Minibinder design against a Sphingomonas PilZ domain-containing protein

The starting design is a helical, 77-residue minibinder that lays its fourth helix across the strands of the target, a PilZ domain-containing protein from Sphingomonas. Its third helix covers an adjoining patch.

Target: MDGFSGDAKGAPNSSPSDQRAHERNPALLMAMLQLEDDDEGPQQVRIRNLSERGLMAEPGYPVSVGTVAVLDLPGVGAVQGKVAWSAEGRIGIALDDSIDPAAVQAAGDS

Starting design: MSIKEVIKELKKLKKRAEKVEQKDFDPYKVIEILEKLLKQVGMANQLKWFKKNPESVLKEVYIFFIDNMIEILEDMQ

Folding the sequences together gives this model.
């Protein structure tokens, strides 16, 4: 109910139901990205943001909205989704199935 | 509106959306607010996918999108 993750004190609010599901990724999280209908083949990209149903990747070039994307995420393996937006060399991917972002973060730390 | 003010309003929208249960979530209202805010920074075009079938998109995807827009805008400052 409030932005309790990590800042509130005396927070009577119960644990947010999936608060760990959404974290900004300030560190080096890399994943292999394959875009359907792209002759580039799999490429390693930075993952800048991650949640249970979405991720923001940085291929460095625009990708058409609706493109099917497969990523090989550390800790969870292959995931699939569709590009929902593309701006500033970044793309947002809406995932087909839920993932555990904490598992990805733990594996990405090596 | 300045980029800082847009970021502030996006953060408010995110918090409001997080409080609403999925069954009570109104994607049309959220898109309306997002369009007004993102237009101020030239990013309203990023709503195209969401506007095609707003009801098919889960609340948490809208919240994730809002957070992504905040991150992009913060990096522009």
């Amino acid at each position: 109910m409030d932005g309790f993750s990590g800042d509130a004190k005396g927070a009577p609010n119960s644990s947010p139901s999936d608060q760990r599901a959404h974290e900004r990724n300030p560190a080096l999280l890399m994943a292999m990205l394959q875009l359907e209908d792209d002759d580039e083949g799999p490429q390693q990209v930075r993952i800048r943001n991650l949640s249970e149903r979405g991720l923001m990747a940085e291929p460095g070039y625009p990708v058409s909205v609706g493109t099917v994307a497969v990523l090989d995420l550390p800790g969870v393996g292959a995931v699939q989704g569709k590009v929902a937006w593309s701006a500033e060399g970044r793309i947002g991917i809406a995932l087909d199935d839920s993932i555990d972002p904490a598992a990805v973060q733990a594996a990405g730390d090596s | 509106m300045s980029i800082k003010e847009v970021i502030k309003e996006l953060k408010k929208l995110k918090k409001r959306a997080e409080k609403v249960e999925q069954k009570d979530f109104d994607p049309y209202k959220v898109i309306e607010i997002l369009e007004k805010l993102l237009k101020q920074v030239g990013m309203a075009n990023q709503l195209k996918w969401f506007k095609k079938n707003p009801e098919s998109v889960l609340k948490e995807v809208y919240i994730f999108f809002i957070d992504n827009m905040i991150e992009i805008l913060e990096d522009m400052q």

Binder F64 rests around target G54 and L55, binder W49 covers target V65, A84 and A94, and several binder side chains gather around target W85. Binder E71 and D75 form salt bridges with target R48 and R90.

All structures and effects here are unverified predictions from a structural model, not measurements. Each mutant is built on and compared with the baseline, the best design so far. Residues belong to the binder unless marked as the target's.

1. What F65Y+I72S does to predicted binding is reduce it sharply. In helix 4, F65 touches target W85, while I72 lies against target M56, W85, E88 and R90. The mutant cannot be placed reliably. Both mutations make this largely nonpolar contact more polar, and either could be responsible.

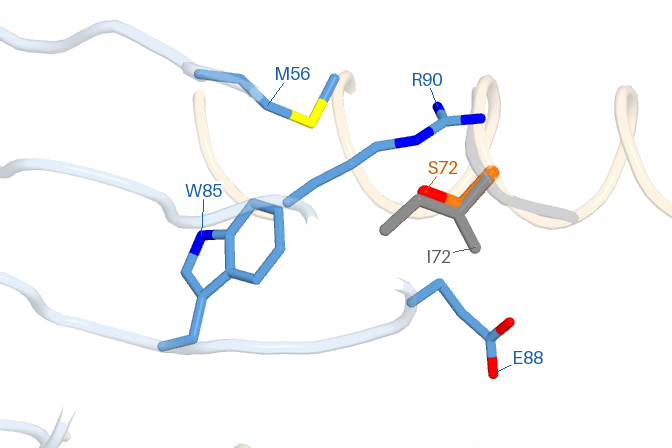
I72S overlaid on the baseline pose near target M56, W85, E88 and R90, with the old side chain gray, the new one orange and target residues blue. These views use one predicted model apiece and draw its polar contacts as dashes; only those that persist from model to model count as bonds in the text.

2. With W49Y+F64M in place, the binder is predicted to underperform the baseline. Y49 keeps the helix 3 contacts of tryptophan. In helix 4, M64 retains target G54 and L55 but gives up target H22, N49, L50 and S51, and two salt bridges break elsewhere. Flexible methionine may cover this surface less well than a flat ring, though the mutations are not separated.

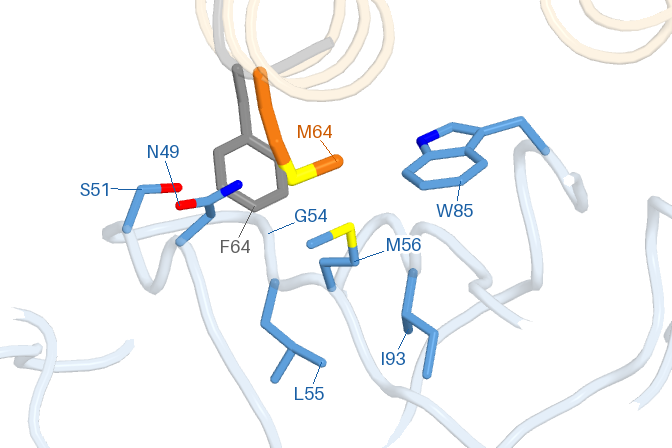
F64M beside target N49, S51, G54 and L55.

3. Should N68H+M69L be made, modelled recognition of the target will deteriorate badly. N68 hydrogen-bonds to target N49 and touches target M56 and W85, and its helix 4 neighbor M69 also meets that tryptophan. No dependable pose emerges, perhaps because a ring or a branched chain crowds this spot.

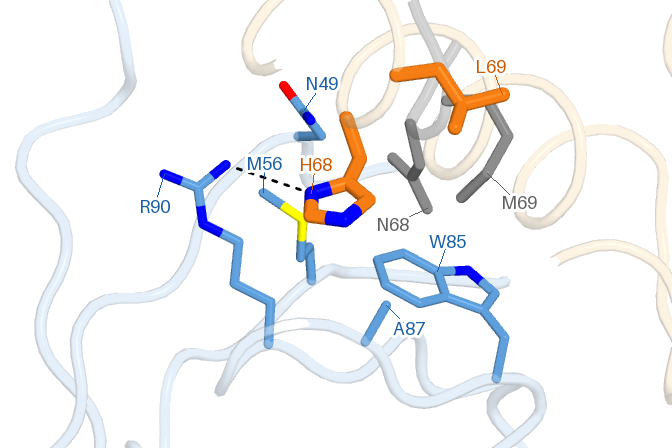
N68H+M69L near target N49, M56 and W85.

4. If we introduce E71Q, we can expect looser binding. Neutral glutamine keeps this helix 4 position's hydrogen bond to target N49, but loses the salt bridges to target R48 and R90 and the contacts with target R24 and M56. F64 and D67 also shed contacts. The charge appears useful in this pose.

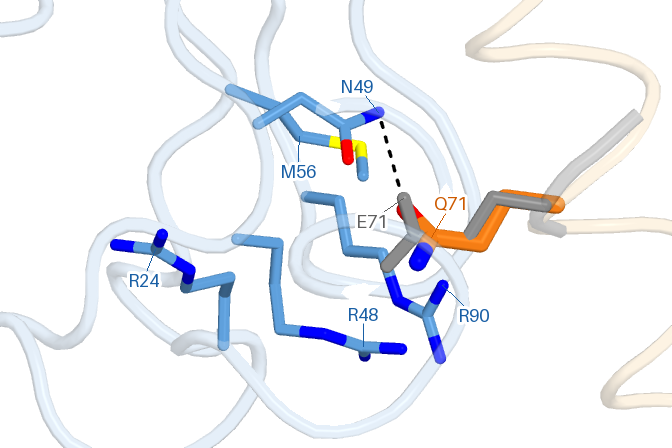
E71Q among target R24, R48, N49 and R90.

5. The pair K19L+F50V greatly weakens predicted binding. K19 in helix 1 has no lasting target contact, F50 in helix 3 only grazes target W85, and the mutant has no credible pose. Such sparse contacts do not explain the loss, which might instead involve the binder's own packing.

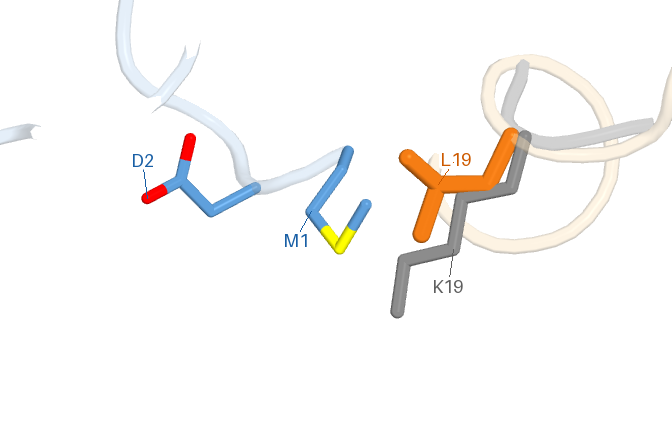
K19L overlaid on the baseline pose near target M1 and D2.

6. The predicted effect of K14E+L58W on binding is to improve it. In helix 1, position 14 loses a faint contact with target H22. In the loop before helix 4, W58 settles against target R53, which leucine only brushed. A broad aromatic ring suits arginine's flat, charged end and plausibly contributes. Both mutations enter the baseline.

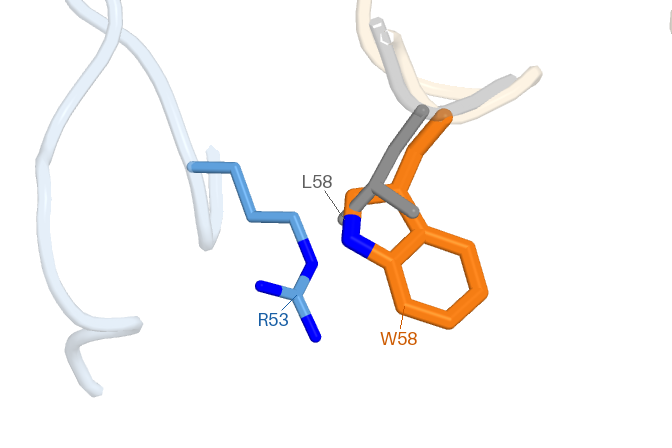
L58W beside target R53.

7. With W49V in place, the binder is expected to fall far short of the baseline. Valine still touches target V65 but no longer reaches target A84 or A94. Those small side chains leave a surface that helix 3 apparently needs a large residue to cover.

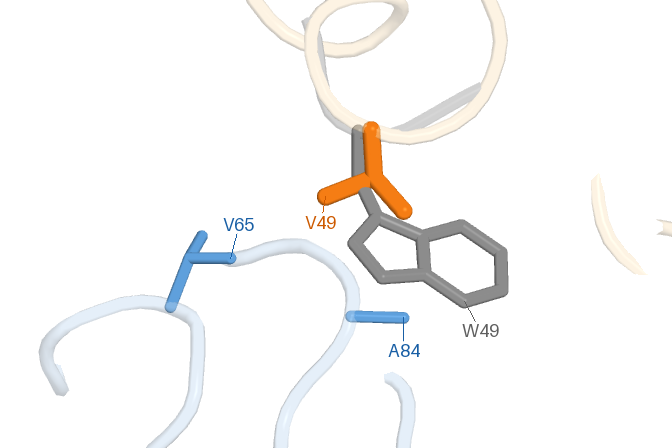
W49V near target V65 and A84, with the old binder overlaid on the new pose.

8. Should F50A+E71Y be made, predicted recognition will suffer severely. Alanine removes the helix 3 ring that skims target W85. Tyrosine puts a bulky, neutral group where E71 pairs with target R48 and R90 and touches target M56. The pose becomes uncertain, and either mutation could be the cause.

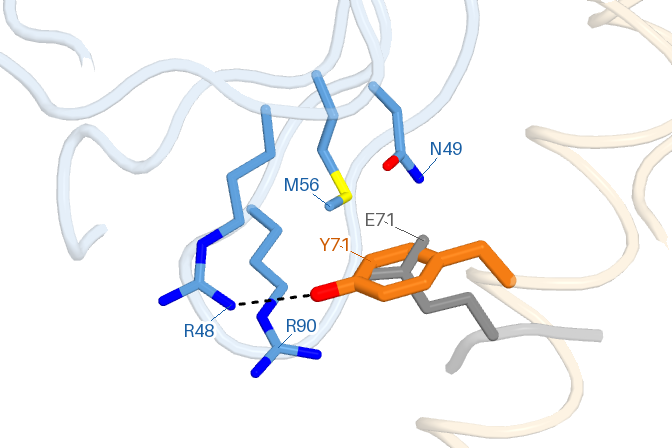
E71Y near target R48, N49, M56 and R90.

9. If we introduce Q46V+D67Q, we can expect steady binding. In helix 3, V46 loses the hydrogen bond to the backbone of target S86 and only skirts target W85 and A87. In helix 4, Q67 drops a hydrogen bond to target N49, while E71 gains one, possibly compensating. Neither mutation is kept.

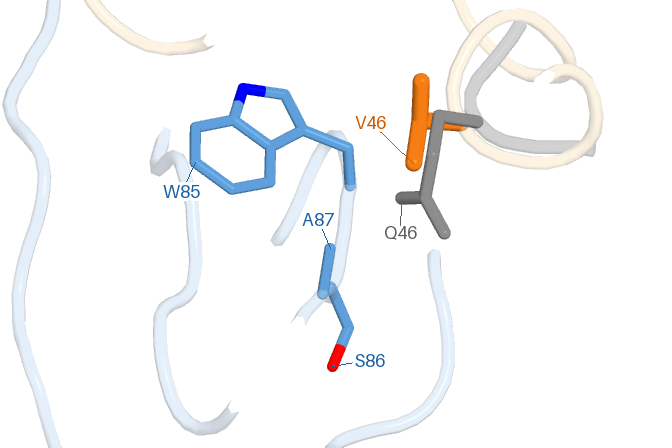
Q46V beside target W85, S86 and A87.

10. The mutation E71Q, now on the K14E+L58W background, strengthens predicted binding. The pose shifts, and Q71 trades its predecessor's salt bridges for hydrogen bonds to target N49 and the backbone of target R48, still touching target M56. N68, I72 and D75 each lose an interaction. The contrast with mutant 4 suggests that the amide's value depends on how the rest of the binder sits. Q71 joins the baseline.

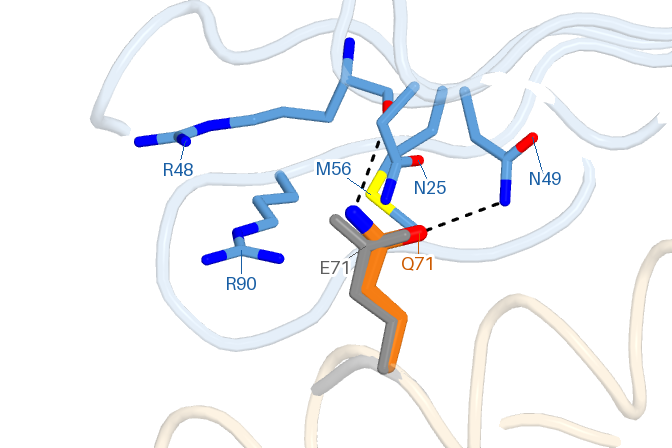
E71Q near target R48, N49, M56 and R90, with the old binder overlaid on the new pose.

11. What K59T+F64H does to modelled binding is reduce it greatly. Position 59 in helix 4 has no regular target contact before or after. H64 gains a hydrogen bond to the backbone of target N49 but leaves target L50 and S51, and in the shifted pose Q71 loses its backbone bond. A smaller, polar ring probably replaces phenylalanine poorly, although K59T may contribute.

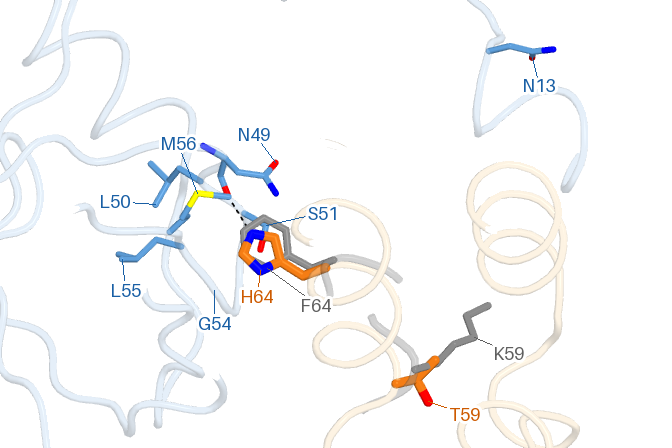
F64H+K59T with target N49, L50, S51, G54 and L55.

12. With W49F+N68D in place, the binder is predicted to outbind the baseline. F49 keeps target V65 and A84 and exchanges target A94 for G66 and K82. D68 adds a hydrogen bond to target W85 and a salt bridge to target R90, fitting partners for a short carboxylate. As the pose moves, F50, W58 and E60 gain contacts while Q46 and D67 lose some. Credit cannot be divided, and both mutations are carried forward.

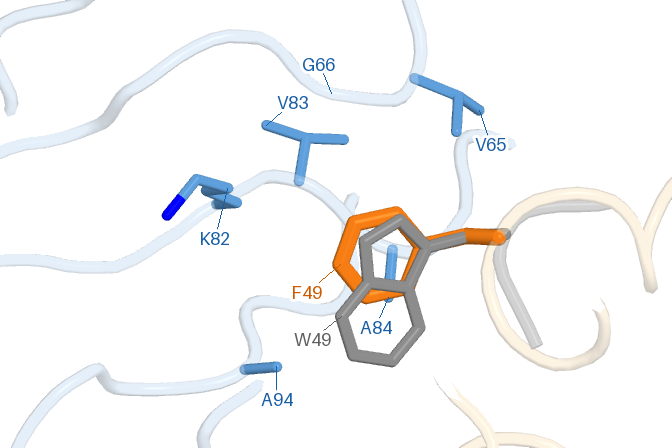
W49F among target V65, G66, K82, A84 and A94.

13. Should I63L be made, computed recognition will continue essentially unaltered. The pose shifts, but neither side chain at this helix 4 position engages the target consistently, and the two are chemically alike. The baseline keeps I63.

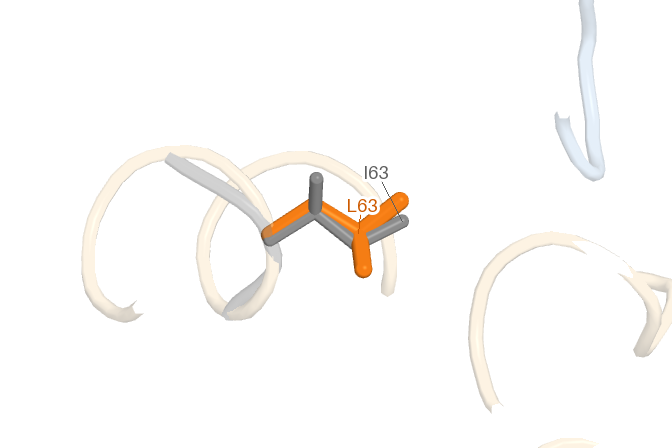
I63L with the old binder overlaid on the new pose and no target residue close enough to draw.

14. If we introduce E14S+Q46R, the model gives us about the same binding. Position 14 stays off the interface. In a shifted pose, R46 gives up the hydrogen bond to target S86 and only brushes that residue and target A87. As in mutant 9, the bond seems dispensable. The baseline stands.

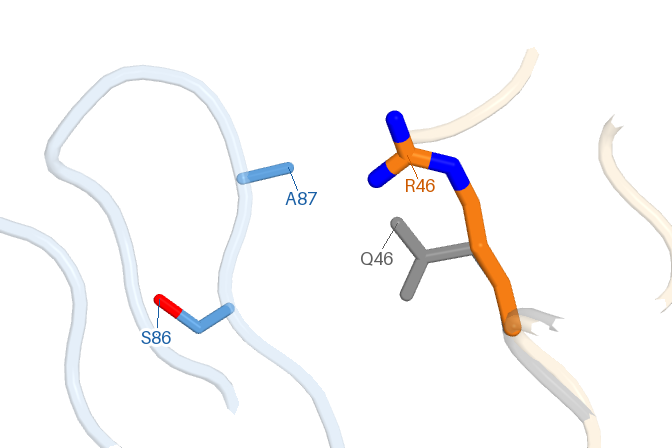
Q46R near target S86 and A87, with the old binder overlaid on the new pose.

15. The helix 1 mutation E18I leaves predicted binding as is. Glutamate has no stable target contact, and isoleucine only grazes target E23, presumably burying too little surface to matter. It is not adopted.

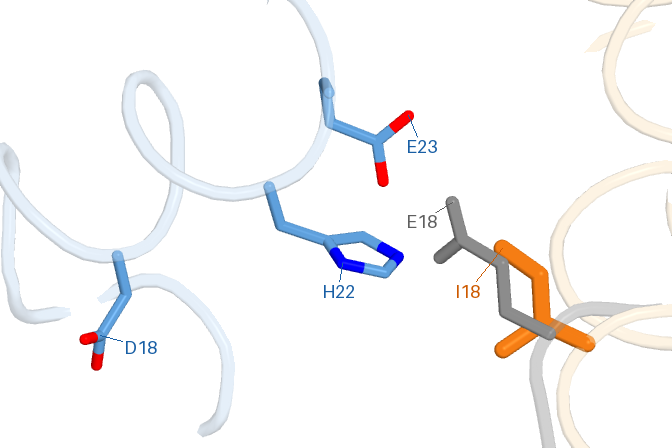
E18I near target D18, H22 and E23.

16. The modelled effect of F49Y+W58K on binding is to reduce it heavily. Y49 regains target A94 but leaves target G66 and K82. K58 loses target E52 and puts a positive charge beside target R53, while in the altered pose E60 nears target E52 and D68 loses its salt bridge. Repulsion between like charges is a plausible cause, but the tyrosine may share the blame.

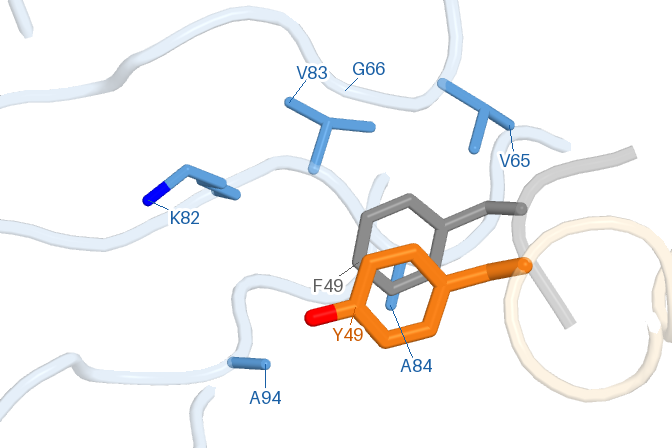
F49Y among target V65, G66, K82, A84 and A94.

17. With F50L+D68Y in place, the binder is predicted to trail the baseline by a wide margin. Both original residues touch target W85, and D68 also pairs with target R90. The model finds no convincing placement. Tyrosine removes the charge and may not fit, while leucine takes away an aromatic contact.

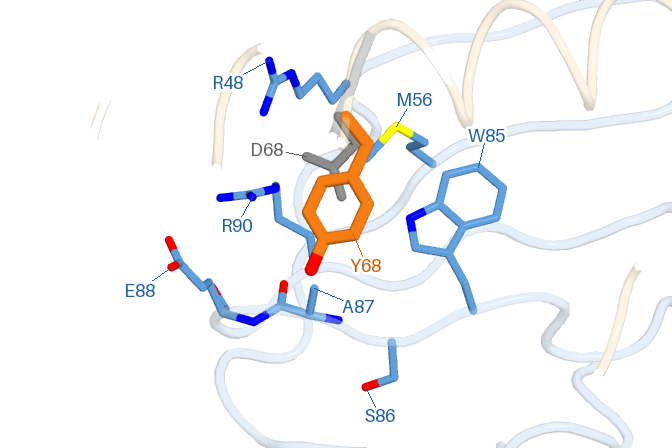
D68Y overlaid on the baseline pose near target M56, W85 and R90.

18. Should E14K+W58L be made, predicted recognition will deteriorate steeply. This reverses mutant 6 and shifts the pose. L58 still meets target R53 but loses target E52, while K14 makes no steady contact. Since position 14 tolerates serine in mutant 14, the lost tryptophan is the likelier cause, though it is never tested alone.

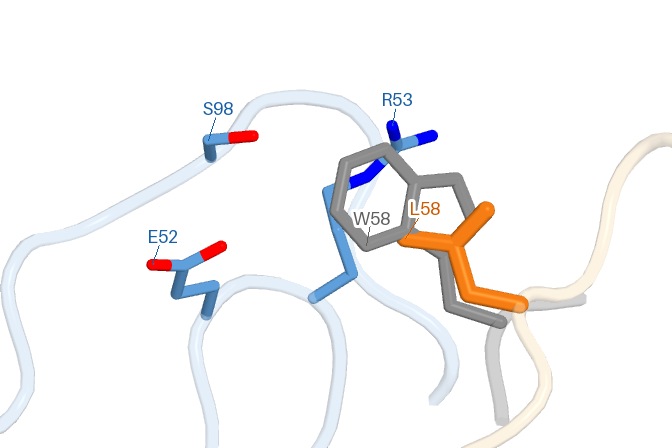
W58L beside target E52 and R53.

19. If we introduce I72D, we can expect much looser binding. I72 in helix 4 lies against target E88, and with aspartate there is no reliable pose. Replacing a nonpolar contact with an acid next to another acid probably costs packing and adds repulsion.

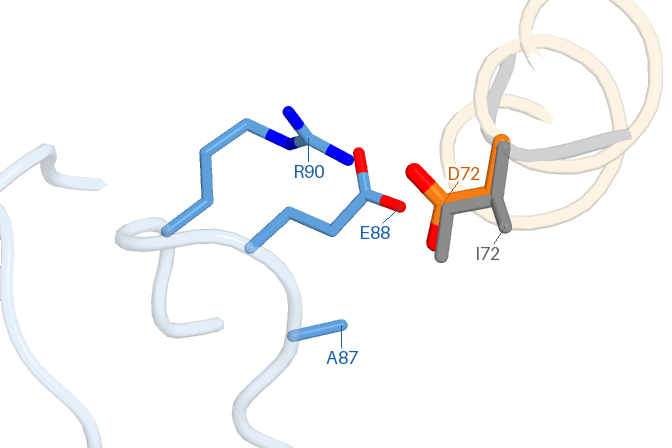
I72D overlaid on the baseline pose near target A87, E88 and R90.

The best design overall is mutant 12, which carries K14E+W49F+L58W+N68D+E71Q. It is predicted to bind far better than the start, with a confidently modelled interface.

Final design: MSIKEVIKELKKLEKRAEKVEQKDFDPYKVIEILEKLLKQVGMANQLKFFKKNPESVWKEVYIFFIDDMIQILEDMQ

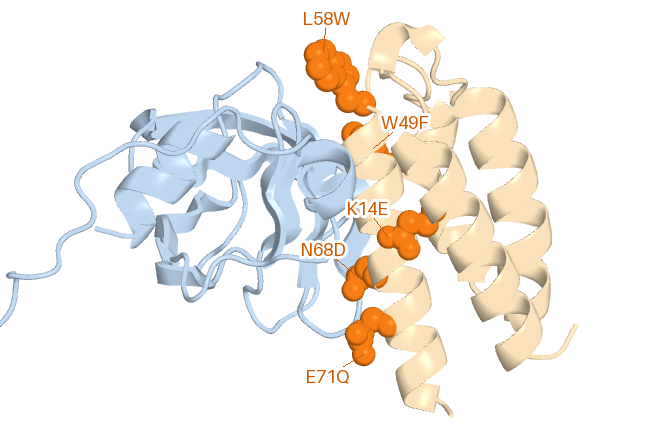
The final complex, with the target pale blue, the binder pale orange and the side chains that differ from the start as orange spheres.

The predictions favor aromatic coverage of this target: phenylalanine at binder position 64 over target N49 to S51 and G54 to M56, a large ring at 49 over target V65 and A84, and tryptophan at 58 against target E52 and R53. Around target W85 they favor keeping F50 and F65, along with a short acid at 68 that also reaches target R90. Position 72 does best with nonpolar isoleucine beside target E88. Glutamine at 71 helps only once K14E+L58W is present, and it is not a main contact in the final pose. Positions 18, 46 and 63 appear more forgiving.

The clearest things to avoid, each shown by a single mutation, are a small side chain at 49 and an acid at 72. Paired mutations also argue, less directly, against rings at 68, lysine near target R53, and replacing F50 or F64.